Mutating a minibinder against a Chitinophagaceae VCBS repeat-containing protein

Target, a VCBS repeat-containing protein from Chitinophagaceae: MPVIKYTRLFAALLVLFTALACNAGPGHSVNDSTARAKPTDSADHTNVKPAALPAAADTTNAVVALVKQALTTKLLTNDLKSLNSDDRQFTYSTADINGDGRPEIFAGMKGRYFCGSGGCTVYLLNNKGEKITAFTIVSGPIIISNHTTKGWHDLIVPSSGTPYLVQFNGKAYPSNPSVQPKYTGTTGDTVTTVLPDNAAVLRF

Starting minibinder: QQQQEEAEEMYRKLLRQLHILRLQLLDLQDKAADGDISAAERKKLQAEIQIVKQLIFQVEMEIKRMEEEAAAQ

In silico complex, binder last:
């Protein structure tokens, strides 16, 4: 009986979701996932080569703590009450996508609160854990292109299985990948892939 | 039992929509806080923020109603 009312409520809300989008943030360029650790920079510590693995492990722990803090204290303050146990999961990757030598952070959300049939929420954070973009529907790994726009690498973002070209607008990437141009280029122009399907799942 | 499964699916869809609306609200608030926009553009963004807040409230009330019905079983 009330199912018909709920169906019409859903339909009305879906229509209202059309196209309230924009964008912000400054630009940079490419680095590998270990740019902050710089495993070849042993001299960074007064002529002593740091052990790359321990330095990378220390950086990883700091990034995880930063993502947890960003999620619980800033991004999801109004959402936390709505999350069940399966929603308290994320994956992450780091990449320097603006060329400032400080990796940005992609946080891929899991669970039915963050994921629909077309994909999951992905937060893009700067190295301080501040939000650059919240991508609304991402269906798989994000590919970082060699091409830059306003100093930031173009992103190839799958949404509902279709790859979209998502370009930095000067302040952020656009939040909704599915209203961006479809990507028609070649994968040979890519720098790296972030949020691989086998990424370790962490809790928060 | 089929009605319960449909209600549970509706509940999860409402929660997903609530999340999307909260993402839209954050995006609008970030744009409205941008120092580079005109006063007219900021006023337009504030009106959009109020619309999204009203939608969030409606979805939250429906979710609350469904939770209260489930608890009364």

All structures and binding effects here are computed estimates that would need confirming by experiment.

Is R16E with L23H a neutral change for binding? Result: No, it is predicted to be highly detrimental. In the starting baseline, the binder's R16 hydrogen-bonds to the backbone of target F114, G119 and T136, while its L23 rests against target T121, Y123 and T136. The mutant cannot be placed reliably. Glutamate cannot donate those hydrogen bonds and histidine is more polar than leucine, so either could be responsible.

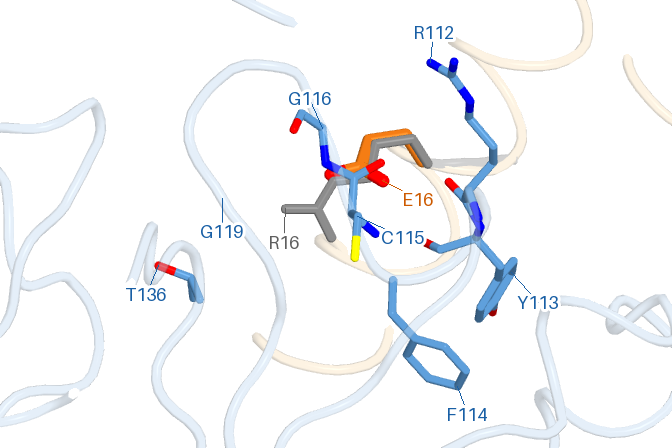
R16E overlaid on the earlier pose near target F114, G119 and T136, with the old side chain gray, the new one orange and target residues blue. Throughout, dashed lines are the polar contacts of just the one model drawn; the text goes by what most predictions agree on, which may be fewer bonds.

Is the L26E variant predicted to bind more strongly? Result: Yes, it appears to. The binder's L26 only grazes target L75, whereas glutamate lies against target K131 and forms a salt bridge. Trading an underused hydrophobic group for a charge pair probably explains the gain, though the pose also shifts. This design becomes the baseline.

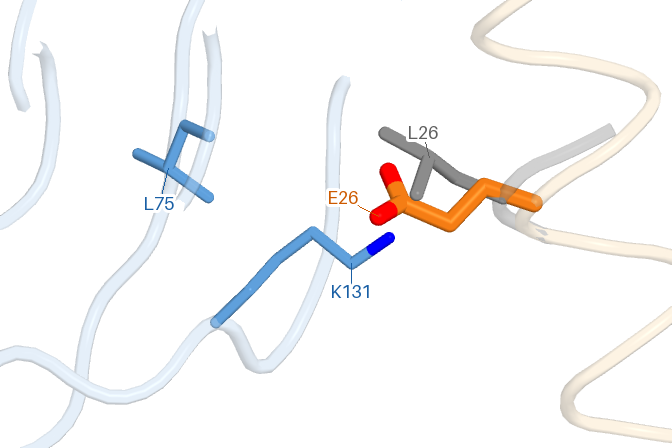
L26E with target L75 and K131.

Good or bad for binding: R22E, E26D and L55I together? Result: Bad, by prediction. The binder's R22 forms a salt bridge with target D79, and glutamate puts a like charge there instead, a plausible cause of the decline. However, binder D26 keeps the bridge to target K131 while position 55 moves from target F10 and L13 to L16, so several things change at once. The baseline stays.

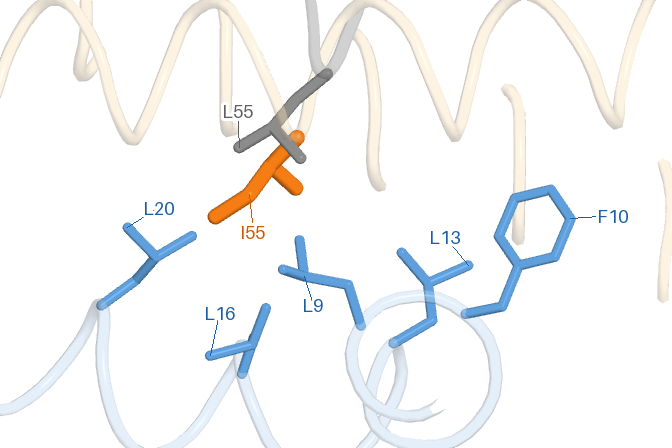
L55I among target F10, L13 and L16.

Do E9D, R16M and R22I improve complementarity with the target? Result: No, modelled binding worsens sharply, and no dependable pose emerges. In the baseline, binder E9 pairs with target R112, binder R16 bonds to the backbone of target F114 and G119, and binder R22 pairs with target D79. Methionine and isoleucine cannot replace the arginines' polar contacts, but no single mutation can be blamed.

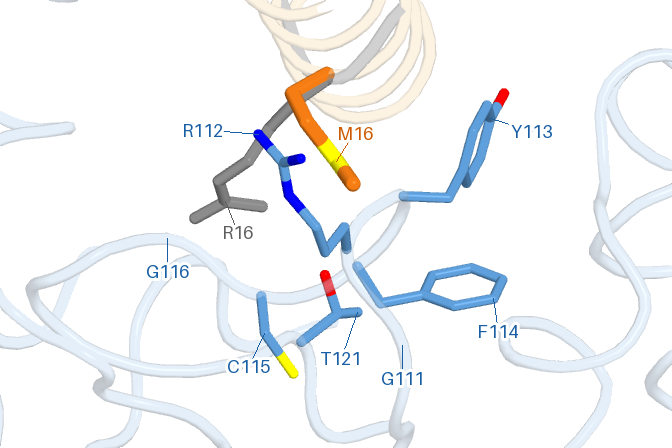
R16M overlaid on the earlier pose beside target F114, C115 and G116.

Are E9D, R12Y and L15F together neutral for binding? Result: Yes, about neutral in the model. The binder's shorter D9 loses the salt bridge to target R112, while its Y12 lies against that residue as arginine did. Binder F15 keeps leucine's contact with target Y113 and adds S82. Positions 12 and 15 seem to have room for aromatic rings, but the mutations are not kept.

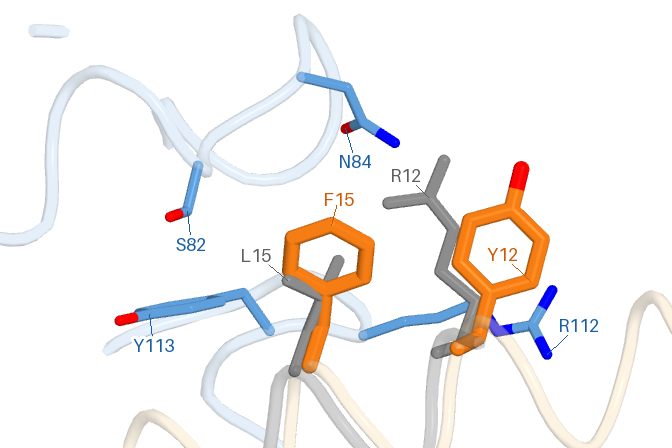
R12Y and L15F near target S82, R112 and Y113.

Is the L23F variant predicted to bind more strongly? Result: No, it appears to bind far more weakly. Phenylalanine retains leucine's contacts with target Y123 and A134 and adds T121. Yet the pose shifts, and binder R16 loses its backbone hydrogen bonds to target F114 and G119. The ring is probably too bulky here, gaining local contact at a cost further along the helix. The baseline is unchanged.

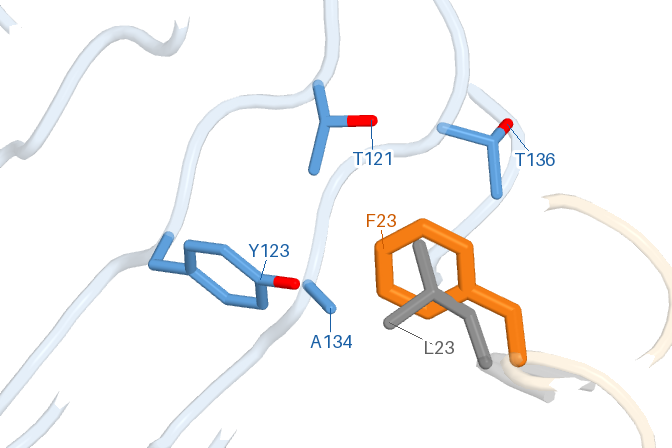
L23F against target T121, Y123 and A134.

Good or bad for binding: H19Y with L23Y? Result: Very bad, according to the prediction. The binder's H19 normally nestles against target Y113 and F114 and hydrogen-bonds to T121, with binder L23 a helical turn away against target Y123 and A134. With both tyrosines, the binder's position is uncertain. Crowding is likely, given L23F, although H19Y is not tested separately. Neither is kept.

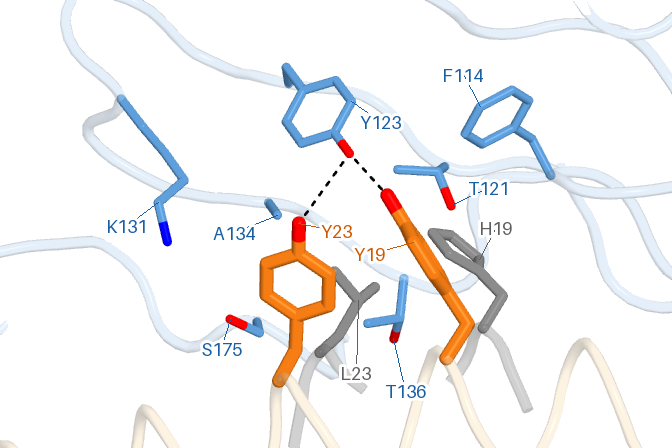
H19Y and L23Y near target F114, T121, Y123 and A134.

Does H19E improve complementarity with the target? Result: No, predicted binding becomes much worse, with no trustworthy pose. Histidine offers both a ring for target Y113 and F114 and a hydrogen bond for target T121. Glutamate lacks the ring and would bring negative charge near target D79, which may explain why this mutation alone is so costly. Histidine stays.

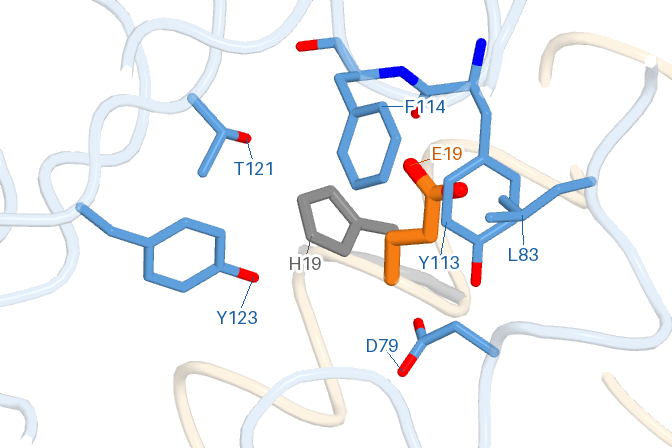
H19E overlaid on the earlier pose near target D79, Y113, F114 and T121.

Is L23I with E48Q a neutral change for binding? Result: No, it is predicted to be beneficial. Binder position 23 exchanges target Y123 for T136 while holding A134, and position 48, previously without a lasting contact, brushes target L20. In the shifted pose, binder I20 also reaches target T136 and binder D27 hydrogen-bonds to target S175. Better seating of the first helix may be the reason. Both mutations enter the baseline and share the credit.

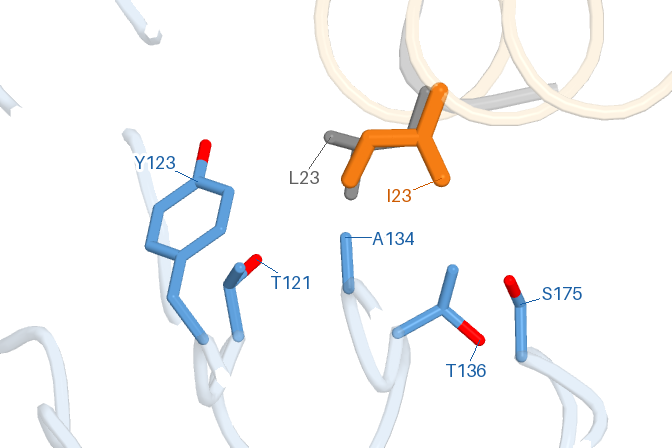
L23I near target Y123, A134 and T136.

Is the I23K variant predicted to bind more strongly? Result: No, it appears far weaker, and the model finds no reliable placement. Isoleucine fits against target A134 and T136, which offer small nonpolar surfaces and no countercharge. Burying a long, charged lysine there is probably unfavorable, so the baseline keeps I23.

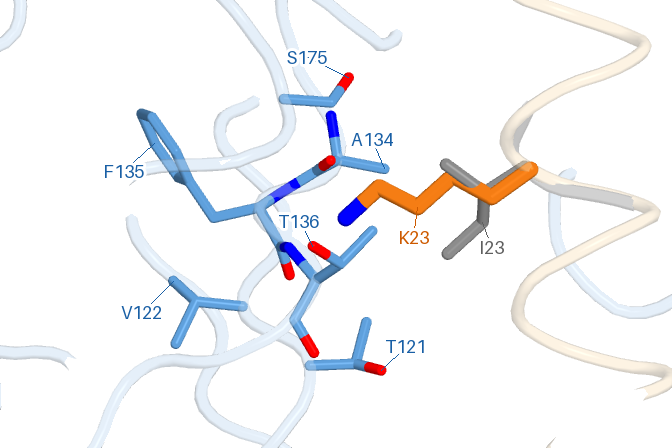
I23K overlaid on the earlier pose near target A134 and T136.

Good or bad for binding: M10L with E62Q? Result: Neither, as modelled. The binder's M10 touches target Y6 and F10, and its E62 touches target Y6 and L9, with a hydrogen bond to Y6. Neither replacement holds a consistent contact. The small effect suggests that these interactions contribute little, and the baseline stands.

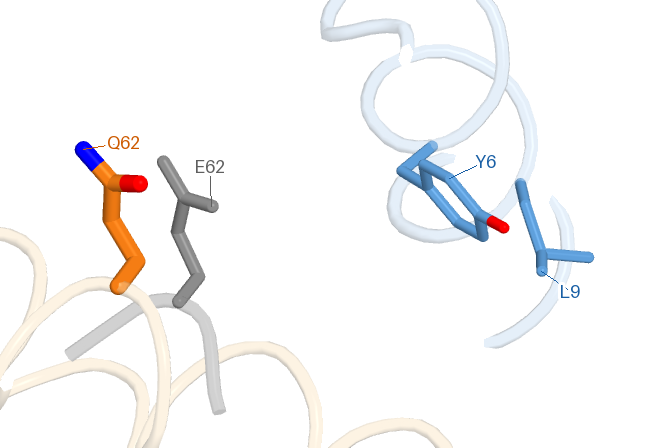
E62Q beside target Y6 and L9.

Do K13E, Q24T and K31Q improve complementarity with the target? Result: Yes, predicted binding improves. Binder E13 settles against target F10, which lysine only skimmed. Position 24 trades light contact with target F17 for light contact with T136, and position 31 stays unengaged. As the pose shifts, binder D27 lies against target S175 and bonds to its backbone, while binder R22 loses its bridge to target D79. These mixed changes do not clearly explain the gain. All three mutations join the baseline.

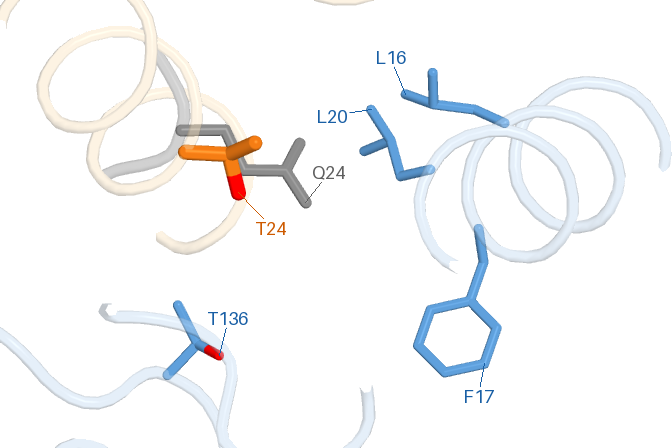
Q24T near target F17, L20 and T136.

Are E9L and R65W together neutral for binding? Result: Yes, they are computed to be about neutral. Leucine gives up binder E9's salt bridge with target R112. Tryptophan rests against target K5, where binder R65 placed a like charge. A loss and a gain may cancel, or both may be minor. Neither mutation is carried forward.

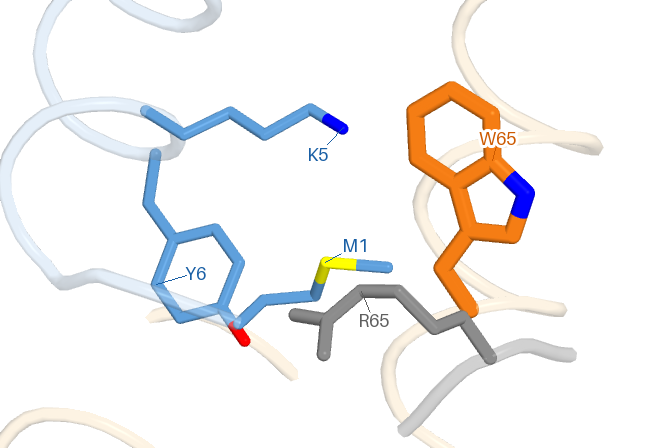
R65W beside target K5 and Y6.

Is the variant with I23L and A39R predicted to bind more strongly? Result: No, it appears comparable. Leucine meets target A134 and T136 just as isoleucine does, although binder D27 loses its bond to the backbone of target S175. Binder position 39 has no stable contact either way. Both medium-sized aliphatic residues therefore seem to suit position 23. The baseline remains.

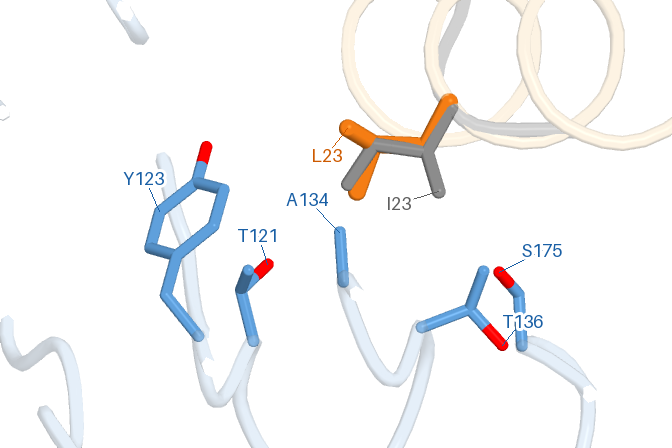
I23L against target A134 and T136.

Good or bad for binding: V59Y? Result: Neither is predicted. The binder's valine just reaches target L9, and the larger tyrosine makes fuller contact with it. Extra contact at this spot on the second helix apparently adds little, so V59 stays.

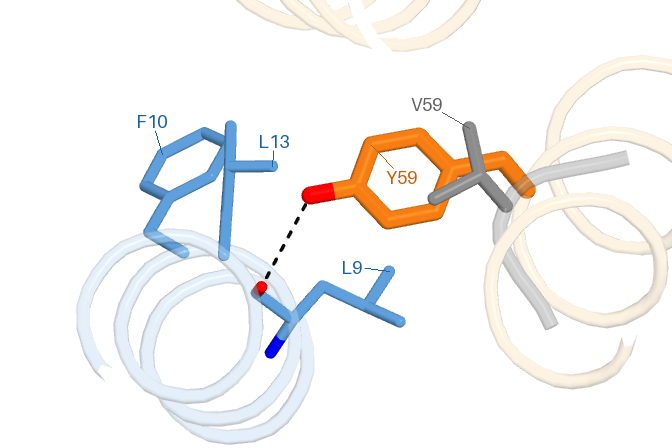
V59Y near target L9, F10 and L13.

Does R22N improve complementarity with the target? Result: No, modelled binding is essentially unchanged. In this baseline, binder R22 only brushes target N78, and asparagine makes no lasting contact. The pose shifts, bringing binder L14 against target F10 and binder L21 against target F17. With its salt bridge already gone, the arginine seems dispensable, but the mutation is not adopted.

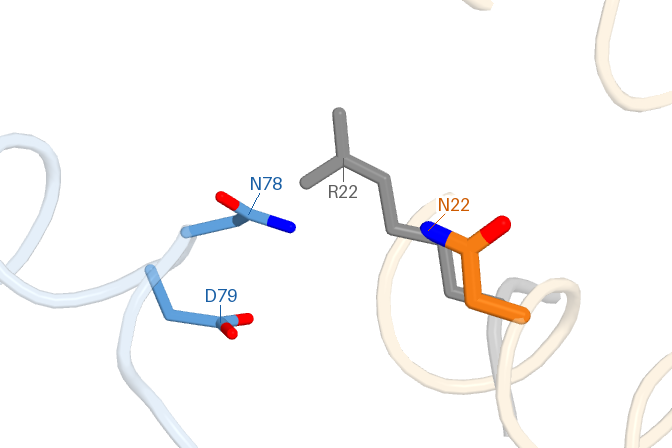
R22N near target N78 and D79.

Is M10L with E62Q neutral for binding on the updated baseline? Result: Yes, the prediction is again neutral. This time binder L10 preserves methionine's contacts with target Y6 and F10, and binder Q62 keeps target Y6 and adds L9. The pair makes little difference whether those contacts survive or not, which suggests a tolerant region. The baseline holds.

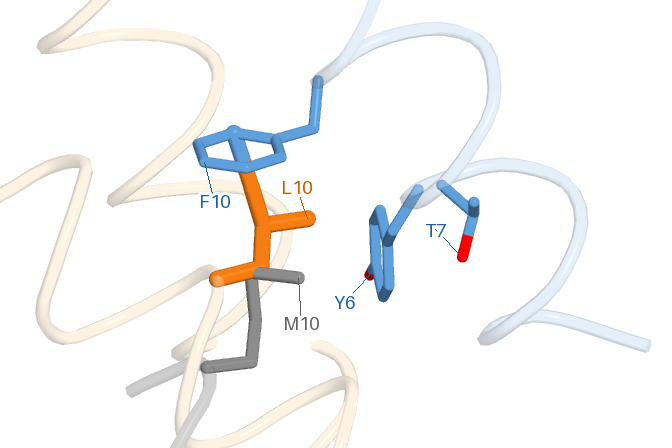
M10L beside target Y6 and F10.

Is the variant with I23R and D27Y predicted to bind more strongly? Result: No, it appears much weaker and has no credible pose. Arginine brings bulk and charge to the spot against target A134 and T136, while tyrosine replaces the aspartate that bonds to the backbone of target S175. The I23K result makes arginine a likely cause, but D27Y may contribute. Both are discarded.

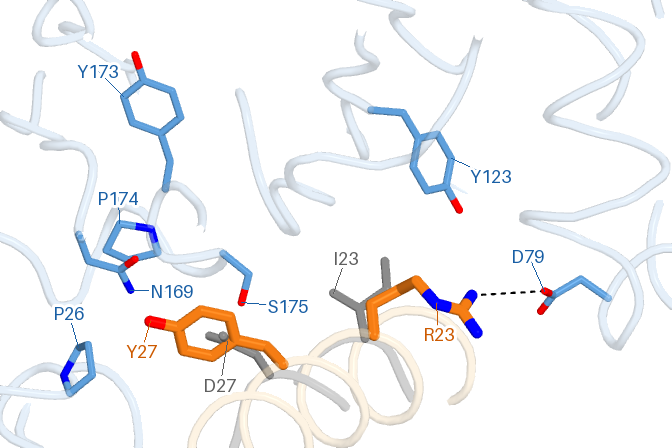
I23R and D27Y near target Y123, P174 and S175.

The best design overall carries K13E, L23I, Q24T, L26E, K31Q and E48Q. It is predicted to bind far better than the start, with a confidently modelled interface.

Final sequence: QQQQEEAEEMYRELLRQLHILRITLEDLQDQAADGDISAAERKKLQAQIQIVKQLIFQVEMEIKRMEEEAAAQ

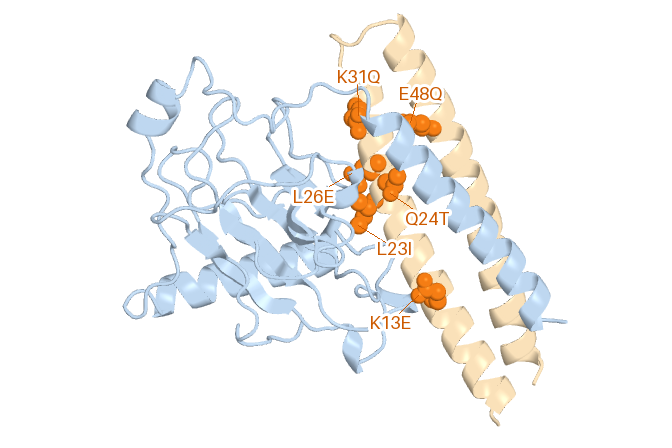
The final complex, with the target pale blue, the binder pale orange and side chains that differ from the start shown as orange spheres.

What does this target want from a binder? The predictions favor an interface centered on one face of the binder's first helix. They favor histidine at 19, lying against target Y113 and F114 and hydrogen-bonding to D79 and T121. At 23 they favor isoleucine or leucine against target A134 and T136, and at 26 a glutamate to pair with target K131. Arginine at 16, finally resting against target Y113, C115 and G116, looks worth keeping, as does aspartate at 27 beside target S175, though neither is mutated alone.

On the binder's second helix, hydrophobic I51, V52 and L55 cover target L16, with L55 also reaching target A12 and L13. Binder positions 9, 10, 12, 15, 59, 62 and 65 appear tolerant of the changes tried.

The predictions argue most strongly against aromatic or positively charged side chains at binder position 23 and glutamate at 19. More tentatively, they discourage replacing binder R16 or putting an acid at binder position 22, close to target D79.